Engineer: The target is ribosomal protein L11 methyltransferase from a termite gut metagenome, possibly just one domain of it: MNYLEFTFHTIPSTEIIHDVLSAVLGEVGFDSFMEHECGIKGYIPKEAFNKEAMEEALRDFPLDDVRISYIWQEAEDKDWNEEWEKNRQ

The starting nanobody, numbered sequentially along the chain, is: QVQLVESGGGLVQAGGSLRLSCAASGSISTPYAMGWYRQAPGKQREVVATSLSSGATFYADSVKGRFTISRDNDKNTVDLQMNNLKPEDTADYYCRAGVRIGPGIRRSYWGQGTQVTVSS

In silico complex, binder last:
Amino acid sequence: MNYLEFTFHTIPSTEIIHDVLSAVLGEVGFDSFMEHECGIKGYIPKEAFNKEAMEEALRDFPLDDVRISYIWQEAEDKDWNEEWEKNRQ
Amino acid sequence: QVQLVESGGGLVQAGGSLRLSCAASGSISTPYAMGWYRQAPGKQREVVATSLSSGATFYADSVKGRFTISRDNDKNTVDLQMNNLKPEDTADYYCRAGVRIGPGIRRSYWGQGTQVTVSS
Repeated sequence: MNYLEFTFHTIPSTEIIHDVLSAVLGEVGFDSFMEHECGIKGYIPKEAFNKEAMEEALRDFPLDDVRISYIWQEAEDKDWNEEWEKNRQ
Repeated sequence: QVQLVESGGGLVQAGGSLRLSCAASGSISTPYAMGWYRQAPGKQREVVATSLSSGATFYADSVKGRFTISRDNDKNTVDLQMNNLKPEDTADYYCRAGVRIGPGIRRSYWGQGTQVTVSS
């Protein structure tokens, strides 16, 4: 099964914020997460991904004063730098 | 493997109360988050309430003051006490648990759902 890998950055970056973000993202189909520097990586099957649903969930994030940004790529075969700089097709 | 089993759904008249329960089995660590979500026919799934292992809780505005989430970390259960129920609370209710499965690794699990119907 092919996955998308999202790298989320949060400001501020705390374990509580990462727990809440993991919970919110789980609601919209992400099934696993890894701690990453100032955020988390999240993984979702391509067929489960709905960008509108994810972005709505992020807009409705239940904690105040948290800024969330992200980049993403396919998890199976990619040039990380090249894909970071481009929108996906 | 973690499994979630919901119970307590059913038919209740408006103004009534219902208590949902969800038990997580197969988990050896306390979930970092457990929560309740609902989906009414033709609508998107929405969060109802979330309980973090820290003790913090969050509620949807539509249920504040009427619903109370509680956890039992010894049994890895999460309950939702629903009071003053309204027809618009009619939905399938789903339990969700977020579990740490290794150093810096989290995984999300969902229950199969339990139906709540509130009649007028």

Analyst: Every structure and change in binding here is computed, not measured.

Engineer: Is the Y32->F variant, in CDR1, worth synthesizing if I want tighter binding?

Analyst: Probably not; predicted binding looks unchanged. Phenylalanine rests against the target's D19 and S22 just as tyrosine does, which suggests the hydroxyl adds little. The starting design remains the current lead.

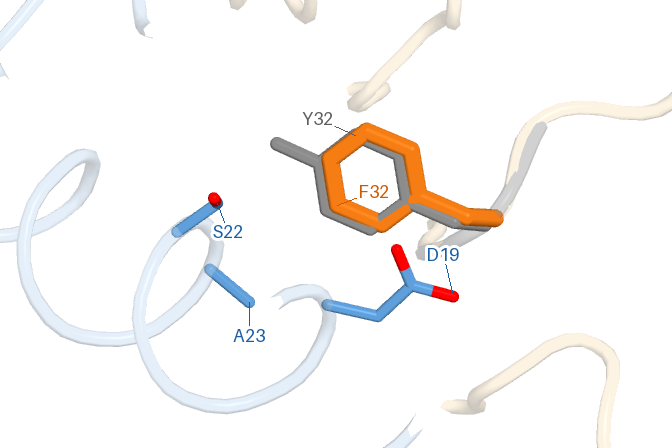
Y32->F beside target D19, S22 and A23, with the old side chain gray, the new one orange and target residues blue. Only one of the repeated predictions is pictured each time, with dashes for its possible hydrogen bonds; only those that persist from model to model count as bonds in the text.

Engineer: Does R106->Y, in CDR3, favour binding or disfavour it?

Analyst: The prediction disfavours it. Arginine forms salt bridges with target D19 and E35, lies against H18, D19 and F33, and pairs its backbone with F33. Tyrosine cannot form those salt bridges, but the variant has no reliable placement, so the cause is uncertain. R106 stays.

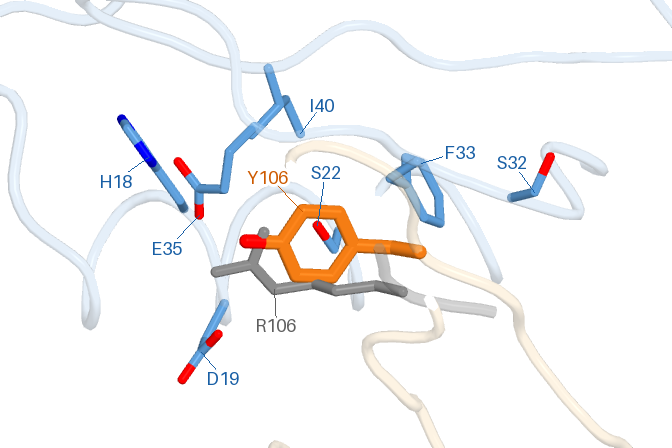
R106->Y laid onto the earlier pose, near target H18, D19, F33 and E35.

Engineer: How does L52->I, in CDR2, change affinity?

Analyst: It is predicted to raise it. Both side chains touch the target's V20, and elsewhere binder S108 gains a contact with target D31. Isoleucine branches closer to the backbone and may fit this hydrophobic spot better, though the contacts hardly explain the gain. This becomes the current lead.

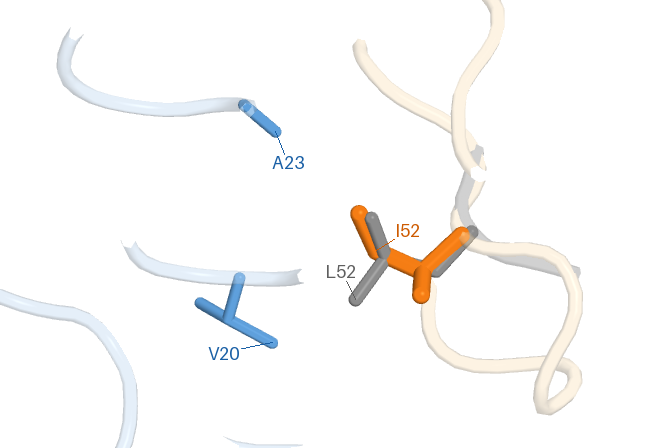
L52->I near target V20 and A23, with the old binder laid onto the new pose.

Engineer: Does the R107->N variant, in CDR3, bind more tightly than the current lead?

Analyst: No, less tightly, by the prediction. Arginine lies against target W84, a partner suited to its long, flat-tipped, charged side chain. Asparagine may be too short to substitute, but its complex is too uncertain to show that. We keep R107.

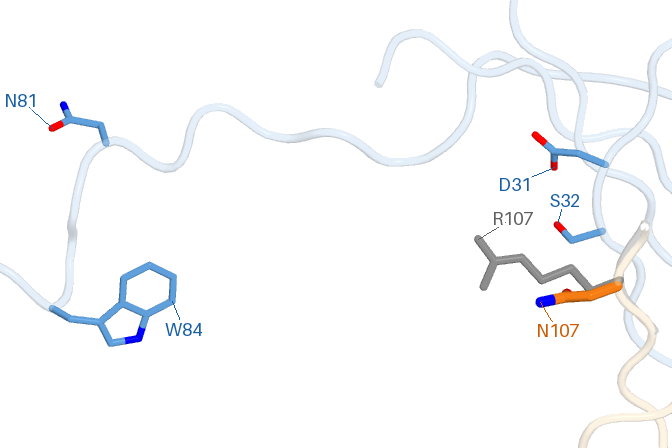
R107->N near target D31, S32, N81 and W84.

Engineer: Would Y32->M be worth making?

Analyst: No, it is predicted to bind far worse. Tyrosine sits against target D19 and S22, while the methionine variant finds no dependable pose. Phenylalanine was tolerated, so a flexible chain may support this particular arrangement poorly, but no new contacts are available to test that idea. Y32 stays.

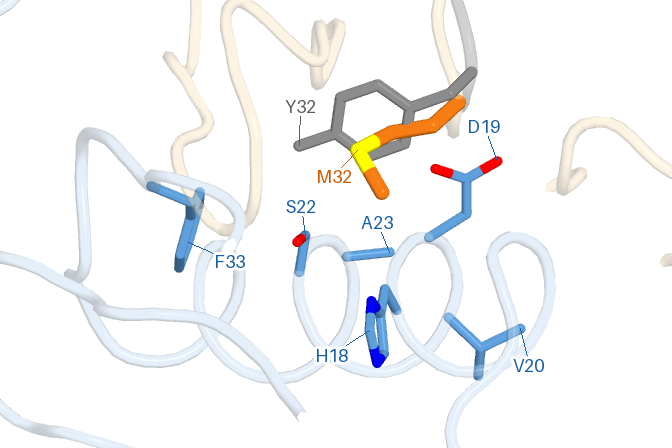
Y32->M laid onto the earlier pose, near target D19, S22 and A23.

Engineer: Is I105->V, in CDR3, favourable or unfavourable?

Analyst: Neither, the prediction suggests. Isoleucine leans on target W84, whereas the smaller valine only grazes F33. Giving up that W84 contact apparently costs little. The current lead is unchanged.

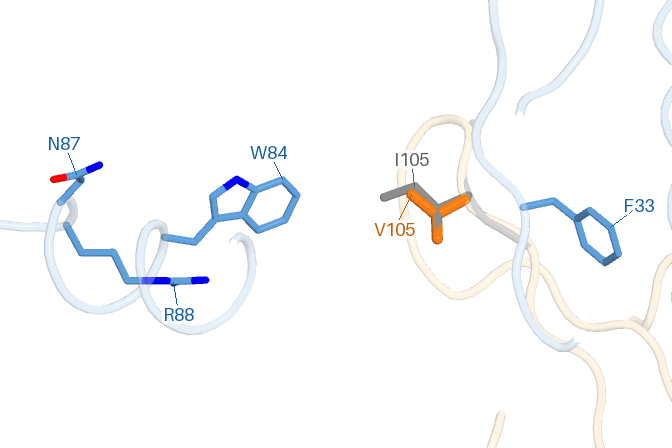
I105->V near target F33, W84, N87 and R88.

Engineer: What does I105->L do to affinity?

Analyst: It probably leaves predicted affinity where it is. Leucine keeps the contact with target W84 and also reaches M34 and N87. Since neither less contact nor more makes a difference, the position seems tolerant of aliphatic side chains. I105 stays.

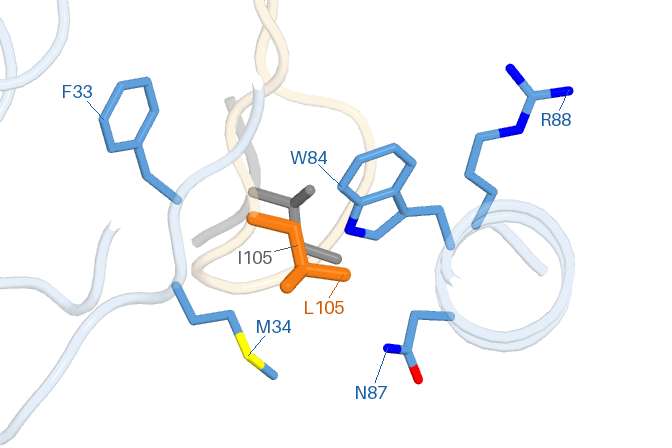
I105->L near target M34, W84 and N87.

Engineer: Does R100->S, in CDR3, bind more tightly than the current lead?

Analyst: No, it is expected to bind far less tightly. Arginine forms salt bridges with E15 and D19 on the target's helix. Serine has neither the charge nor the reach, and the variant cannot be placed with confidence. Those bridges plausibly anchor this pose, so R100 is retained.

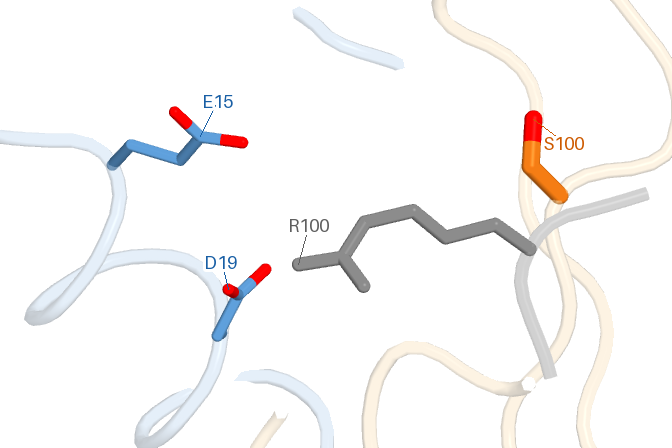
R100->S near target E15 and D19.

Engineer: Is S108->N, in CDR3, worth synthesizing?

Analyst: Yes, likely worth it, as predicted binding improves. Serine touches target D31 and makes a backbone-to-backbone hydrogen bond with it. Asparagine preserves both and adds a hydrogen bond to the backbone of target F30. Its longer amide side chain probably reaches a partner that serine cannot. N108 joins I52 in the current lead.

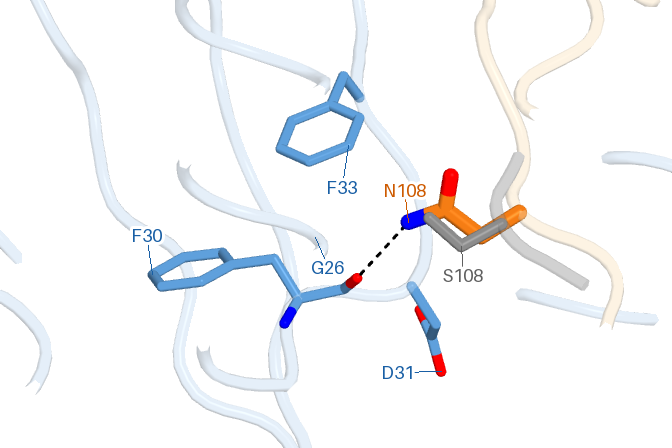
S108->N near target G26, F30, D31 and F33.

Engineer: Does A33->S + I101->V + R106->W, across CDR1 and CDR3, favour binding or disfavour it?

Analyst: The prediction favours it strongly. Alanine 33 only brushes target A23, whereas serine hydrogen-bonds to D19. Position 101 goes from resting on target R88 to skimming W84. Tryptophan 106 gives up the salt bridges to D19 and E35 and the H18 contact, but keeps the backbone pairing with F33. It hydrogen-bonds to S22 and spreads across S22, F33, M34, E35 and I40, a partly hydrophobic surface that suits a broad ring.

The pose also shifts. In the binder's framework, Y37 moves from target E27 to A23, V47 moves from E27 to P62, and R45 gains a salt bridge with E27. Binder Y32 loses its contact with S22. No single mutation can take the credit, and all three enter the current lead.

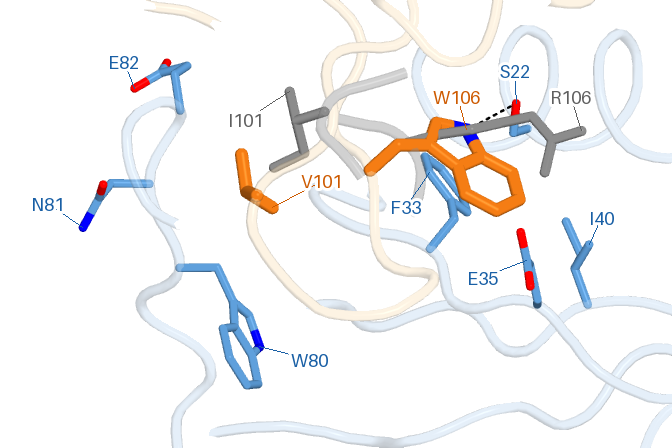
R106->W and I101->V near target S22, F33, E35, I40 and W80.

Engineer: How does I28->V, in CDR1, affect affinity?

Analyst: Predicted affinity stays about the same. Isoleucine has no consistent contact with the target, and valine only just reaches R88. A conservative change at the rim probably has little to act on. We keep I28.

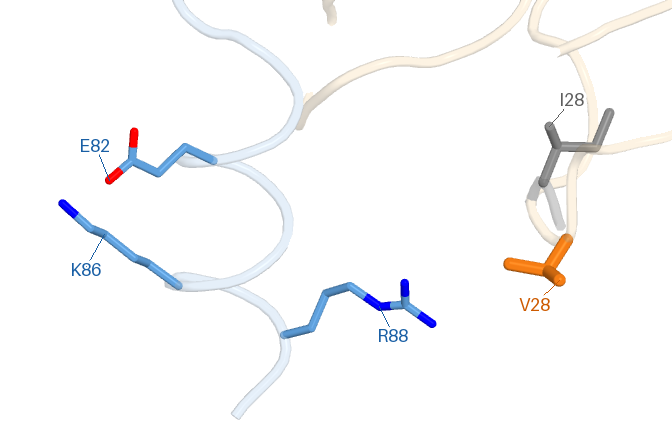
I28->V near target E82, K86 and R88.

Engineer: Does P103->E, in CDR3, give a tighter binder than the current lead?

Analyst: No, it is modelled to bind just as tightly. Neither proline nor glutamate holds a contact with the target, so the added charge seems to meet nothing that rewards or penalizes it. P103 stays.

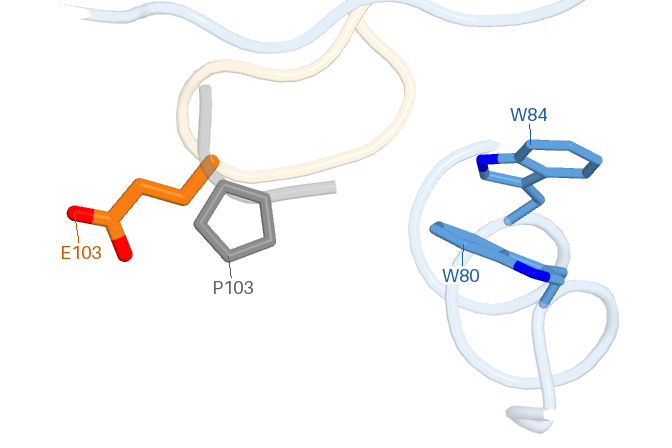
P103->E with target W80 and W84.

Engineer: Should I synthesize S33->E + V101->M + Y109->W, in CDR1 and CDR3?

Analyst: No, predicted binding is much worse. Position 33 loses its hydrogen bond to target D19 and puts a glutamate against that aspartate. Methionine 101 skims W84, as valine does, and also N81. Position 109 stays clear of the target with either ring, and binder R45 adds a contact with E27. Repulsion between the acids at 33 and D19 is a plausible cause, but this step doesn't isolate it. None of these is kept.

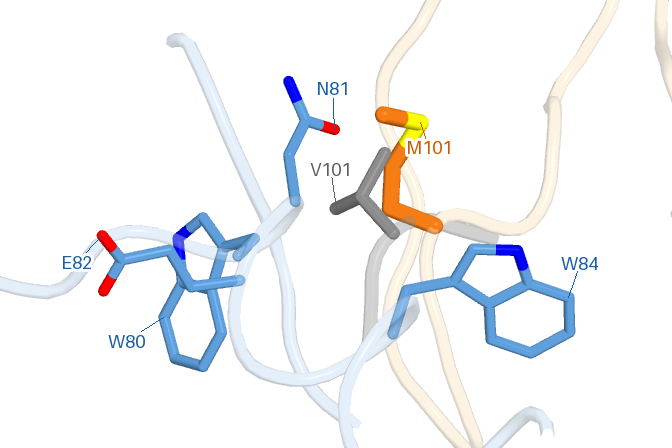
V101->M near target W80, N81, E82 and W84.

Engineer: Does Y32->N + P103->G + G104->R, in the same loops, help binding or hurt it?

Analyst: It is predicted to hurt it. Asparagine 32 drops tyrosine's contact with target D19, and position 103 remains out of contact. Glycine 104 pairs its backbone with target E35, whereas arginine loses that bond and only brushes F33, M34 and E35. Binder R100 gains a salt bridge with E35, evidently without making up the difference. Moving the glycine and removing the proline may reshape the loop, though the mutations can't be separated. The current lead stands.

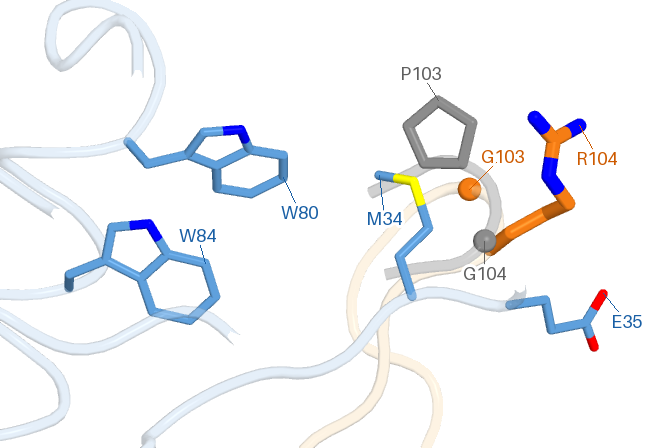
G104->R and P103->G near target M34, E35, W80 and W84.

Engineer: How does S33->L change affinity?

Analyst: It lowers predicted affinity sharply. Serine's hydrogen bond to target D19 gives way to a nonpolar side chain pressed against the carboxylate. Binder S54 also loses its hydrogen bond to target E15. Together with the glutamate variant, this suggests the site wants something small, ideally a hydrogen-bond donor. S33 stays.

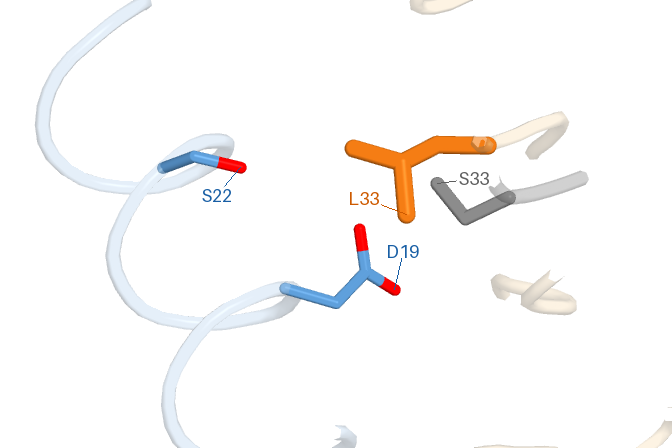
S33->L near target D19 and S22.

Engineer: Does T50->W, in CDR2, bind more tightly than the current lead?

Analyst: No, far less tightly in the prediction. Threonine hydrogen-bonds to target D19, while tryptophan sits against A23 and P62, and the pose shifts. Binder Y37 returns from A23 to E27, R45 loses its salt bridge with E27, and V47 leaves P62. Binder F58 picks up target V20 and R107 picks up W80. The large ring probably forces a poorer arrangement while removing a partner for D19. We keep T50.

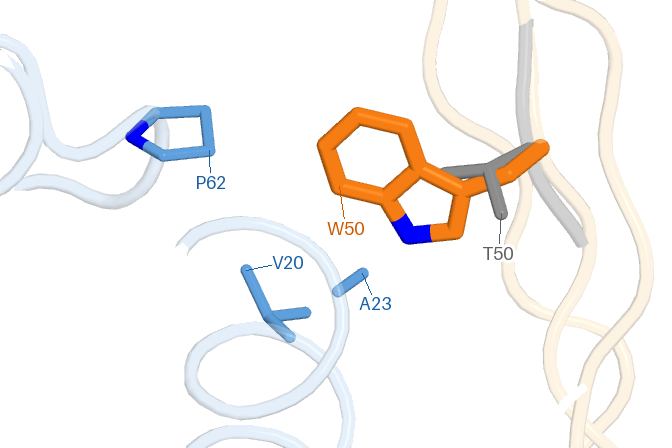
T50->W near target V20, A23 and P62, with the old binder laid onto the new pose.

Engineer: Is Y32->L worth synthesizing for tighter binding?

Analyst: Probably not; computed binding is about the same. Tyrosine touches target D19, and leucine makes no lasting contact, so a ring appears dispensable here. Methionine was costly before the pose shifted, when Y32 also touched S22. The position may matter less now, though the contacts don't settle that. Y32 stays.

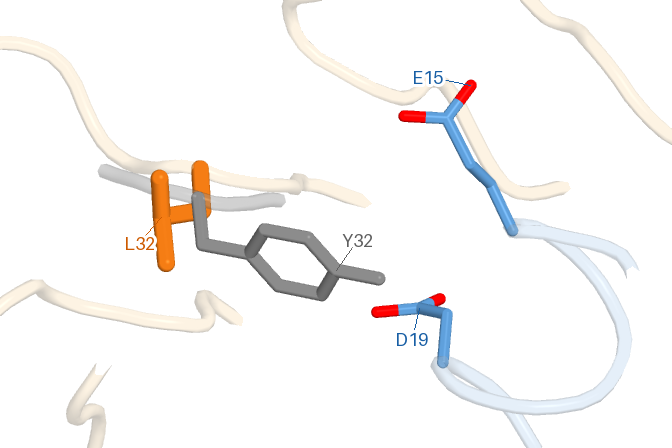
Y32->L near target E15 and D19.

Engineer: Which design is best overall?

Analyst: The one carrying A33->S + L52->I + I101->V + R106->W + S108->N. It has a confidently modelled interface and is predicted to bind far better than the start: QVQLVESGGGLVQAGGSLRLSCAASGSISTPYSMGWYRQAPGKQREVVATSISSGATFYADSVKGRFTISRDNDKNTVDLQMNNLKPEDTADYYCRAGVRVGPGIWRNYWGQGTQVTVSS

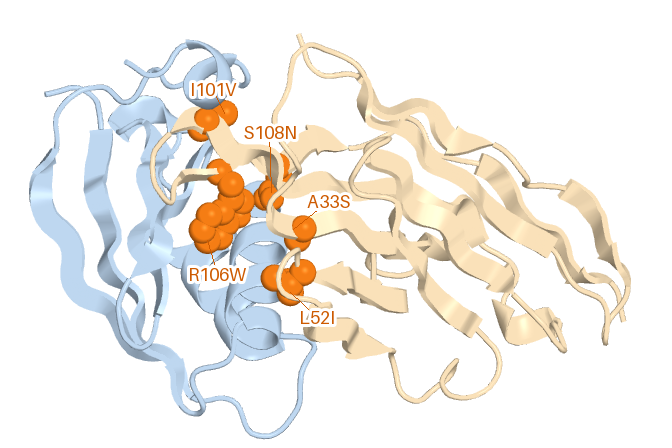
The whole final complex, with the target pale blue, the binder pale orange and side chains that differ from the start as orange spheres.

Engineer: So what does this target want from a binder?

Analyst: The predictions favour polar partners for its acidic helix. Target D19 takes hydrogen bonds from the binder's small S33 and T50 and a salt bridge from R96. Binder S54 bonds to E15, and R45 pairs with E27. Around these, binder I52, A56 and F58 cover target I16, with F58 also on L63, Y37 on A23 and V47 on P62.

Along the target's strand, they favour backbone pairing from binder G104 to E35 and from W106 to F33. Tryptophan there also covers M34 and I40 and bonds to S22, although it arrived with other mutations and tyrosine alone fared worse. Position 108 suits an amide that can reach the target's backbone, at S22 in the final pose.

The predictions argue against bulk at 33 or 50, and probably against an acid facing D19. They also disfavour serine at 100, asparagine at 107 and methionine at 32, all tested before the pose shifted, and R100 has no steady contact in the final model. The single substitutions at 28, 103 and 105 make little predicted difference, so the side chains to protect first are those around target D19.